A tryptophan lies exposed on a helix of this target, broad, flat and mostly greasy, and a tyrosine and a methionine sit close by. Any partner settling here has to cover that aromatic patch while also coping with the lysines and arginine further along the same helix. The target is an SRPBCC family protein from Chloroflexota. Every structure and every verdict on binding below is computed; none is measured.

The target's sequence: MPRLSLTSLIPGAPKEVFQYVTKFPVSGNPALAILEDTYGKVIESTGNIYIFHDKQHDYITWECQFDAPHKRTMKALNSSWSDRTDTFIKAGANTLWTIDWQSKATGLAVYTQWMAFHIKVKREAYRNIIDPVVSHFRDTNK

The starting binder, a 66-residue minibinder: DLARVMDELQKAENKRLSADEAISFVERYFAALRDLVRRRYGPEEAEGLLRLADASEAFLIRSVRS

In silico complex, binder last:
């Protein structure tokens, strides 16, 4: 099954990077309005596990687990969409942020999904996810 | 061959690819995939799979150019 893993060094501590990336607080209770603006409507929650209807594709239901400040797991329920895991590892004053995608593709779709990961998802992830975060922390720490 | 293209992309996993590099990999990969399909399937079954490969390639190239 196809996988893609991208690792980036972010100039910030894991607590700050995790909160910026996930909008989930390291301490205290999450603000429901912030989570819904980020992920979509909250269907239910238990402890650090939340069920969302995706903000843009409401037919996708996410099960998110927030292990602040070290890990976020996003599992696509009732969908062929890929699962995602973000990890945040301390590297001195910085954070090693790894994003892992896991496809559920089978058969010959494995080959087309594999190529989609290494070309389309990789390019989109840098443009839309990684570069904005890098820029935010680089600018904040000048 | 398909394995060679896959190895090259895996070794360059964290490298950002230019649009030209990305298109080159896509074209080489799908050429190899079509060859695999032609070797492993009869003509009727291969026809449908080759159309899927062509559509996937076109989609990915369009994605790179947008």
């Amino acid at each position: 099954m196809p996988r893609l893993s991208l690792t980036s060094l972010i100039p910030g501590a894991p607590k700050e990077v995790f909160q910026y990336v996930t909008k989930f607080p390291v301490s205290g209770n999450p603000a429901l309005a912030i989570l819904e603006d980020t992920y979509g409507k909250v269907i239910e929650s238990t402890g650090n596990i939340y069920i969302f209807h995706d903000k843009q594709h409401d037919y996708i239901t996410w099960e998110c687990q927030f292990d602040a400040p070290h890990k976020r797991t996003m599992k696509a329920l009732n969908s062929s969409w890929s699962d995602r895991t973000d990890t945040f590892i301390k590297a001195g004053a910085n954070t090693l942020w790894t994003i892992d995608w896991q496809s559920k593709a089978t058969g010959l779709a494995v080959y087309t999904q594999w190529m989609a990961f290494h070309i389309k998802v990789k390019r989109e992830a840098y443009r839309n996810i990684i570069d904005p975060v890098v820029s935010h922390f680089r600018d904040t720490n000048k | 061959d398909l394995a060679r293209v896959m190895d090259e992309l895996q070794k360059a996993e964290n490298k950002r690819l230019s649009a030209d590099e990305a298109i080159s990999f896509v074209e080489r990969y799908f050429a190899a995939l079509r060859d695999l399909v032609r070797r492993r399937y009869g003509p009727e079954e291969a026809e449908g799979l080759l159309r899927l490969a062509d559509a996937s390639e076109a989609f990915l190239i369009r994605s790179v150019r947008s």

The tryptophan is the target's Trp114, with Tyr111 and Met115 beside it. In the starting model, the binder's Leu2, Met6, Leu9 and Tyr29 cover this patch. The binder's loop after helix 1 runs past the target's strand residues Leu4 to Thr7 and its charged Lys122, Arg123 and Asp131. Helix 3 of the binder lies along the target's Leu108, Thr112, Ala116 and Lys120.

## Round 1: M6Q and S18T

The binder's Met6, on helix 1, packs against the target's Trp114. Ser18, in the loop, only grazes the target's Arg123. M6Q makes the first side chain polar; S18T adds a methyl group to the second.

Introduced into this binder, the pair is predicted to be a large setback for binding, so the starting design stays the best so far. The model finds no reliable placement for either new residue. Glutamine is less greasy than methionine and may suit Trp114 less well, but the two substitutions cannot be separated.

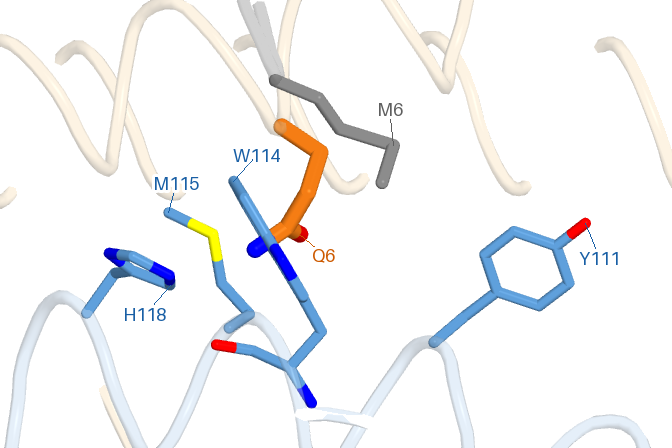
The substitution M6Q in orange over the old methionine in gray, laid onto the earlier pose, with the target's Tyr111, Trp114, Met115 and His118 in blue. These views use one predicted model apiece and draw its polar contacts as dashes; a bond that most other predictions lack is treated as absent in the text.

## Round 2: M6Y and L60Y

M6Y puts an aromatic ring where the binder's Met6 meets the target's Trp114. L60Y does the same on helix 3, where Leu60 packs against the target's Met115, Ala116 and Lys120.

Relative to the best design so far, this pair is modelled to make the interaction weaker, and it is not kept. Tyr6 still covers Trp114, and Tyr60 gains a hydrogen bond to the backbone of Thr112 but leaves Lys120. Nearby, the binder's Leu9 loses Met115, Ala22 loses Ile119 and Tyr29 loses Trp114. Two bulkier rings may be pushing their neighbors out of place.

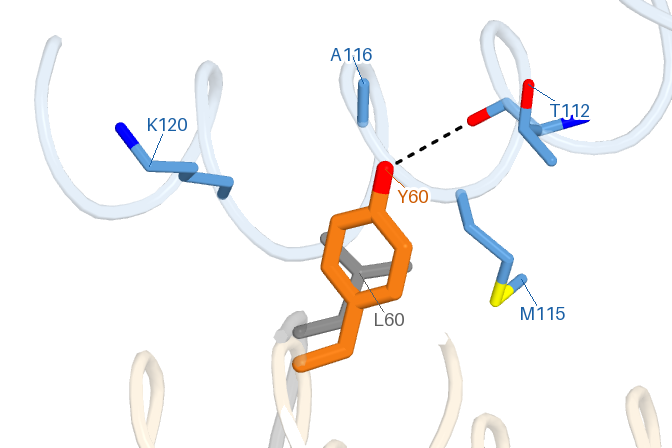
The substitution L60Y, with the target's Thr112, Met115, Ala116 and Lys120.

## Round 3: K15L and L36Y

The binder's Lys15, in the loop, hydrogen-bonds through its backbone to the target's Lys122. Leu36, on helix 2, only brushes Tyr111. K15L removes a charge; L36Y adds a ring and a hydroxyl.

The variant's affinity is estimated to be close to that of the best design so far, which stays in place. The binder adopts a different pose. Leu15 has no lasting contact, while Tyr36 packs against the target's Ile119, Lys120 and Glu124 and hydrogen-bonds to Glu124. The new contacts may offset the lost ones.

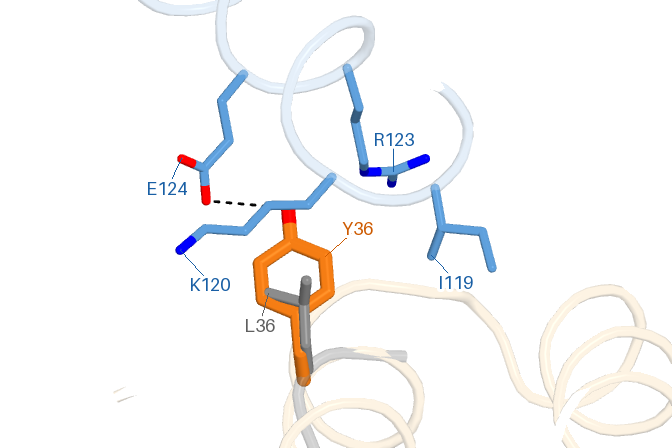
The substitution L36Y in its new pose, with the old binder laid onto it and the target's Ile119, Lys120, Arg123 and Glu124.

## Round 4: R16K and Y41L

The binder's Arg16, in the loop, packs against the target's Tyr126 and forms a salt bridge with Asp131. Tyr41, in the next loop, packs against the target's Leu108. R16K keeps the positive charge on a different side chain; Y41L removes a ring.

A fair reading of the predictions is a probable loss in affinity, and the substitutions are dropped. Neither Lys16 nor Leu41 holds a steady contact, and the binder's Glu13 and Asn14 lose hydrogen bonds to the target's strand and to Tyr126. Charge alone, it seems, does not replace what arginine does here, though Y41L may share the blame.

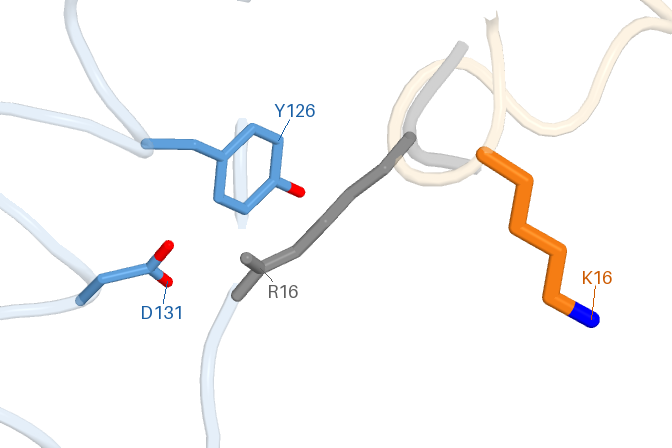
The substitution R16K, with the target's Tyr126 and Asp131.

## Round 5: L2F and Y29E

The binder's Leu2 packs against the target's Tyr111. Tyr29, on helix 2, touches Tyr111, Trp114 and Met115 and hydrogen-bonds to the backbone of Tyr111. L2F enlarges a greasy side chain; Y29E swaps a ring for a negative charge.

When you put this pair into the binder, predicted affinity for the target falls sharply, and the best design so far is unchanged. Neither new residue is placed reliably. A charge set among the target's aromatic side chains is a likely cause, though L2F is not cleared.

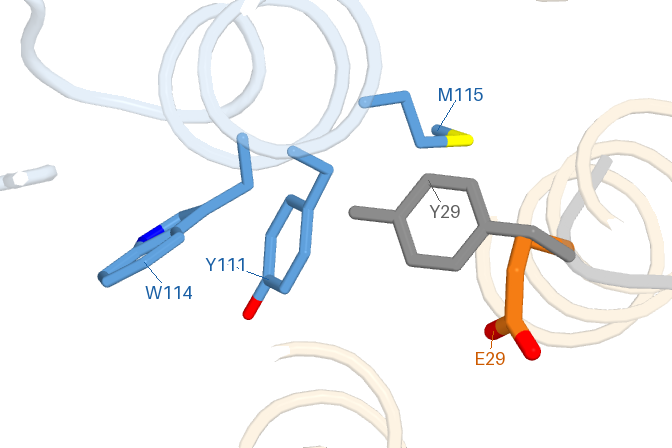
The substitution Y29E, with the target's Tyr111, Trp114 and Met115.

## Round 6: L17F and S18W

Both positions lie in the binder's loop. Leu17 hydrogen-bonds through its backbone to the target's Arg123, and Ser18 grazes the same arginine. L17F and S18W place two large rings side by side.

Introduced into this binder, they are predicted to be a large setback for binding, and they are not carried forward. The model gives neither ring a dependable position. Crowding is a plausible reason, since both replacements are much bulkier.

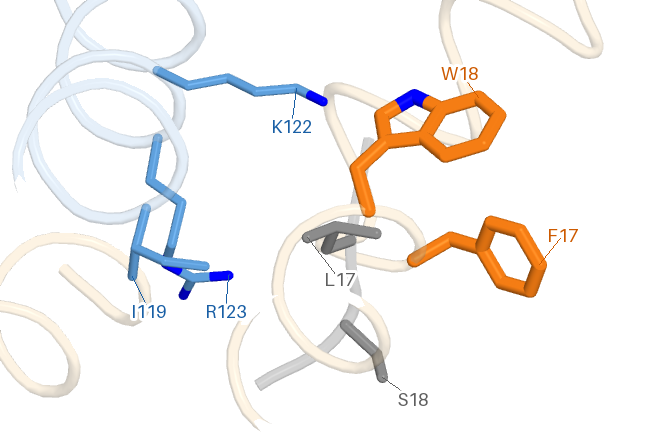
The substitutions L17F and S18W laid onto the earlier pose, with the target's Ile119, Lys122 and Arg123.

## Round 7: A22I and F59V

The binder's Ala22, on helix 2, packs against the target's Ile119. Phe59, on helix 3, packs against Lys120. A22I enlarges one contact; F59V shrinks the other.

Relative to the best design so far, the pair is predicted to make the interaction far weaker, and it is set aside. No trustworthy placement emerges for either residue. Isoleucine may be too large for the space alanine fills, or valine too small to cover Lys120; the result does not say which.

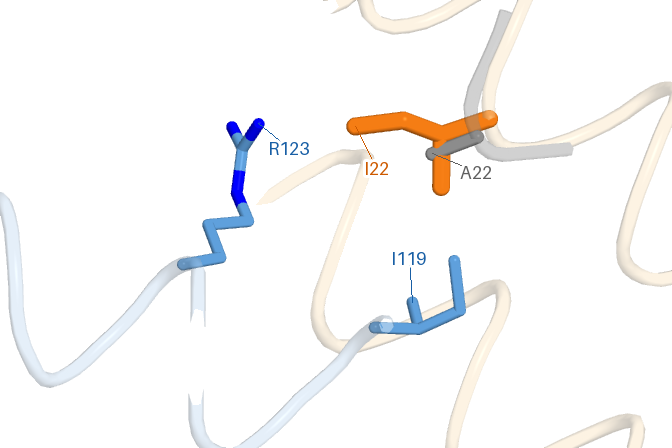
The substitution A22I, with the target's Ile119 and Arg123.

## Round 8: F25W and S56T

The binder's Phe25, on helix 2, lies at the edge of the target's Met115 and Ile119. Ser56, on helix 3, packs against Thr112. F25W widens the ring; S56T adds a methyl group.

The variant's affinity is estimated to be higher than that of the best design so far, and it takes that place. Trp25 still only skims Met115 and Ile119, and Thr56 stays on Thr112. Elsewhere, the binder's Met6 reaches Tyr111 and Leu9 reaches His118. The extra greasy surface may help, but the direct contacts hardly explain the gain.

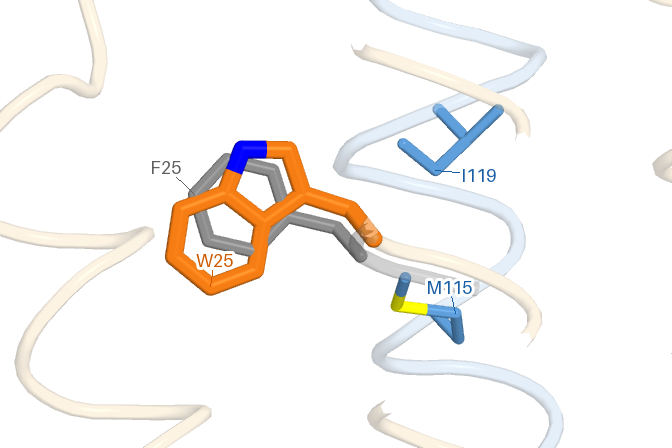
The substitution F25W, with the target's Met115 and Ile119.

## Round 9: M6Q and L49N

M6Q returns in a changed background, where the binder's Met6 packs against the target's Tyr111 and Trp114. L49N alters helix 3, where Leu49 packs against Leu108. Both substitutions trade greasy side chains for polar ones.

On the predictions, this is probably a gain in affinity, and the variant becomes the best design so far. Gln6 stays on Trp114 but leaves Tyr111, and Asn49 stays on Leu108, joined there by the binder's Leu52. The binder's Glu13 now hydrogen-bonds to His118 and forms a salt bridge with Lys122, a pairing of opposite charges that may help.

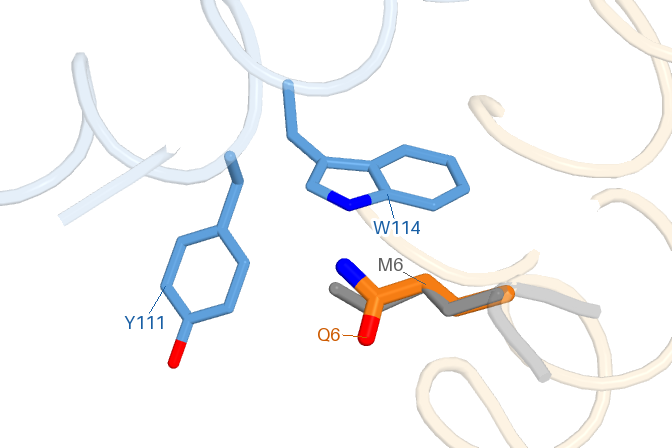
The substitution M6Q in the newer background, with the target's Tyr111 and Trp114.

## Round 10: Y29R and V37M

The binder's Tyr29 still covers the target's Tyr111, Trp114 and Met115, with its hydrogen bond to the backbone of Tyr111. Val37, further along helix 2, barely meets Leu108. Y29R brings in a positive charge; V37M lengthens a greasy side chain.

When you put these into the binder, predicted affinity falls sharply, and they are discarded. Neither residue has a reliable position. Arginine brings a charge to a largely greasy patch, which may be costly, although V37M changes at the same time.

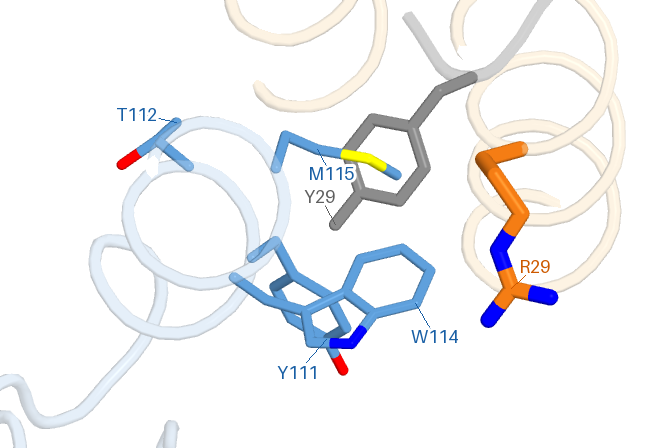
The substitution Y29R, with the target's Tyr111, Thr112, Trp114 and Met115.

## Round 11: L2R and V26A

The binder's Leu2 packs against the target's Tyr111, and Val26, on helix 2, against Met115 and Ile119. L2R introduces a charge; V26A trims a side chain.

Introduced into this binder, the pair is predicted to be a large setback for binding, and the best design so far stands. Arg2 and Ala26 keep only faint contacts. The binder's Gln6 and Gln10 both come away from Trp114, while Val5 and Trp25 pick up new neighbors. Lost greasy contact at both positions is a reasonable explanation.

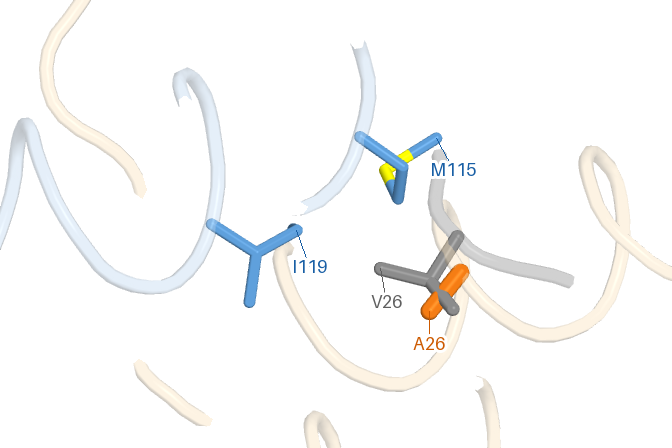
The substitution V26A, with the target's Met115 and Ile119.

## Round 12: A12L and L36F

The binder's Ala12, at the end of helix 1, has no steady contact in the current best design. Leu36, on helix 2, packs against the target's Tyr111. A12L adds greasy bulk; L36F adds a ring.

Relative to the best design so far, the pair is predicted to make the interaction stronger, and it is carried forward. Phe36 stays on Tyr111, and Leu12 hydrogen-bonds through its backbone to Lys122. The binder's Glu13 gives up His118 and its salt bridge with Lys122, but packs on Leu4 and hydrogen-bonds to the backbone of Ser5. An aromatic ring suits Tyr111, which may contribute.

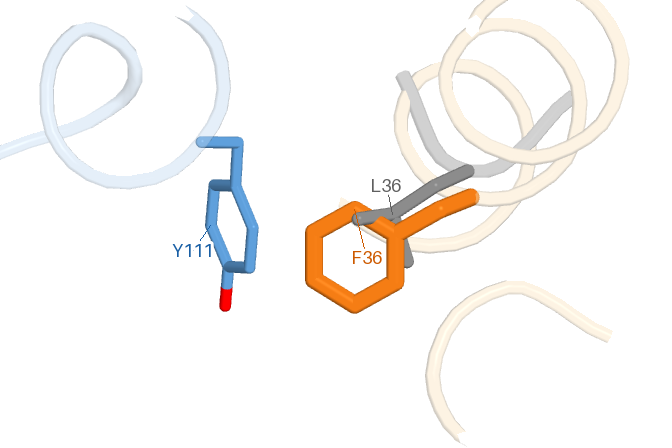
The substitution L36F, with the target's Tyr111.

## Round 13: N14I and L60M

The binder's Asn14, in the loop, hydrogen-bonds to the backbone of the target's Thr7. Leu60 packs against Met115, Ala116 and Lys120. N14I removes polarity; L60M exchanges one greasy side chain for another.

The variant's affinity is estimated to be far lower than that of the best design so far, which is retained. Met60 keeps all its neighbors. Ile14 packs against Ile119, Lys122 and Arg123, but its side chain cannot hydrogen-bond, and the link to Thr7 is gone. That loss may matter most, though L60M is not excluded.

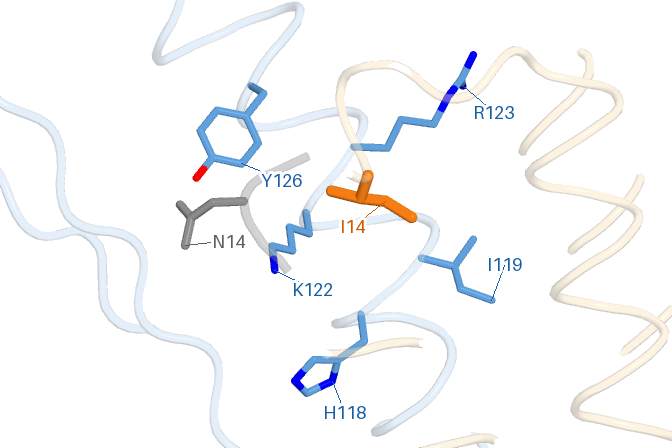
The substitution N14I in its new pose, with the old binder laid onto it and the target's His118, Ile119, Lys122, Arg123 and Tyr126.

## Round 14: Y29F and F30H

Y29F strips only the hydroxyl from the binder's Tyr29, which packs on the target's Tyr111, Trp114 and Met115 and hydrogen-bonds to the backbone of Tyr111. F30H replaces the neighboring Phe30, which packs against Met115, with a more polar ring.

The predictions suggest probably no real difference, and the best design so far is kept. Phe29 holds all three packing contacts without the hydrogen bond, while His30 has no steady contact. The preserved aromatic packing may account for the small effect.

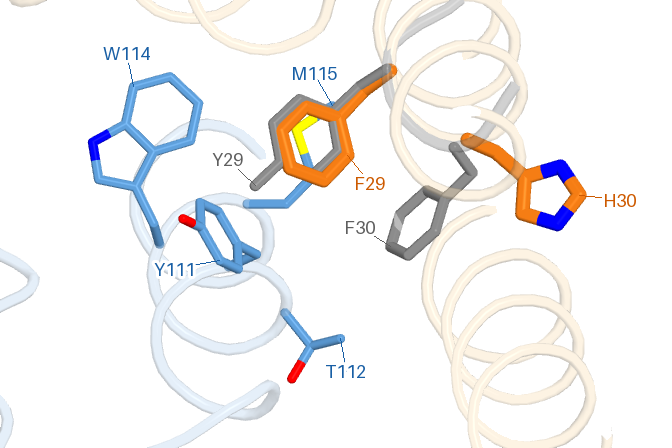
The substitutions Y29F and F30H, with the target's Tyr111, Thr112, Trp114 and Met115.

## Round 15: L17R and V26Y

The binder's Leu17 hydrogen-bonds through its backbone to the target's Arg123, and Val26 packs against Met115 and Ile119. L17R adds a positive charge; V26Y adds a large ring.

When you put this pair into the binder, predicted affinity falls sharply, and neither substitution is kept. The pose changes: Arg17 has no steady contact, and Tyr26 packs on Thr112 instead. Bulk at position 26 or like charges near Arg123 could be responsible.

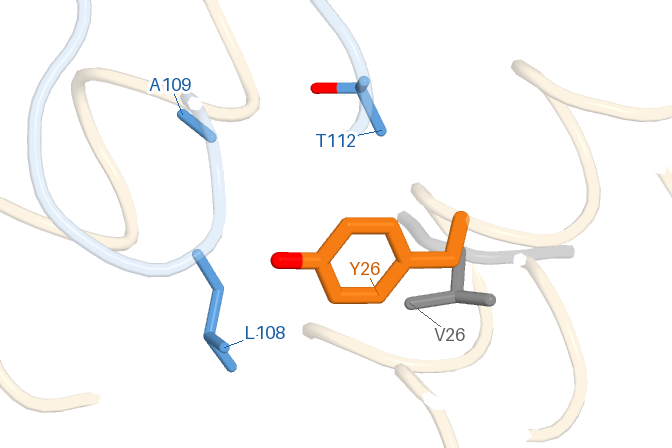
The substitution V26Y in its new pose, with the old binder laid onto it and the target's Leu108, Ala109 and Thr112.

## Round 16: L2Y and N14K

The binder's Leu2 packs against the target's Tyr111, and Asn14 hydrogen-bonds to the backbone of Thr7. L2Y brings in a ring with a hydroxyl; N14K brings in a long, positively charged side chain.

Introduced into this binder, the pair is predicted to be a large setback for binding, and the best design so far does not change. Neither residue is placed with confidence. Lys14 may be repelled by the target's nearby Lys122, but L2Y could equally be at fault.

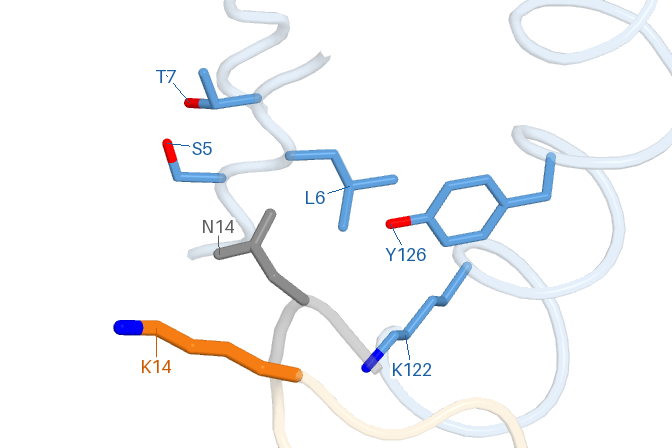
The substitution N14K, with the target's Ser5, Leu6, Thr7, Lys122 and Tyr126.

## Round 17: K15Y and Y29E

The binder's Lys15 hydrogen-bonds through its backbone to the target's Lys122. Tyr29 keeps its contacts with Tyr111, Trp114 and Met115. K15Y exchanges a charge for a ring; Y29E again puts a negative charge at position 29.

Relative to the best design so far, the pair is predicted to make the interaction far weaker, and it is rejected. Neither side chain has a dependable placement. Glutamate's charge again seems a poor match for the aromatic patch, with K15Y a possible contributor.

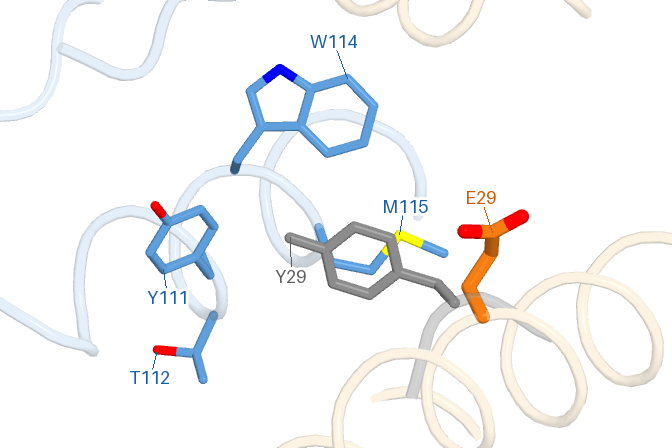
The substitution Y29E laid onto the earlier pose, with the target's Tyr111, Thr112, Trp114 and Met115.

## The overall best design

The overall best is the variant from round 12. It carries F25W, S56T, M6Q, L49N, A12L and L36F, and is predicted to bind far better than the starting design.

The final sequence: DLARVQDELQKLENKRLSADEAISWVERYFAALRDFVRRRYGPEEAEGNLRLADATEAFLIRSVRS

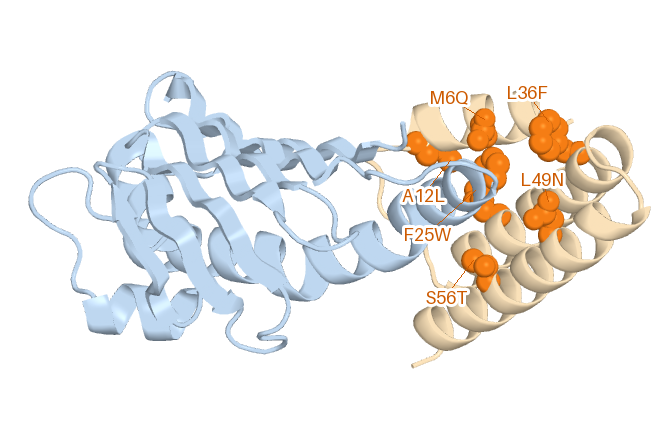
The whole final complex, with the target in pale blue, the binder in pale orange and the side chains that differ from the start as orange spheres.

## What this target wants from a binder

The predictions favor an aromatic side chain at binder position 29, over the target's Tyr111, Trp114 and Met115. Phenylalanine appears tolerated there, while each variant with a charge at 29 fares far worse, always alongside a second substitution. Leucine at 2 and valine at 26 are the safest choices: every replacement tried at either falls far behind, though never alone. Leucine at 60 also looks worth keeping, with the same doubt.

In the loop, the predictions favor asparagine at 14, facing Thr7, and arginine at 16, facing Tyr126 and Asp131. Leucine at 17 is best left alone, and Glu13 is a useful partner for the target's strand or for Lys122.

Some positions welcome change. Phenylalanine at 36, over Tyr111, and leucine at 12 arrive together in a better design, as do tryptophan at 25 and threonine at 56. Asparagine at 49 can still cover Leu108. Glutamine at 6 depends on its setting: it appears in one much weaker variant and one stronger one. What to avoid, then, is charge against the aromatic patch, and changes of size or polarity where a snug contact already exists.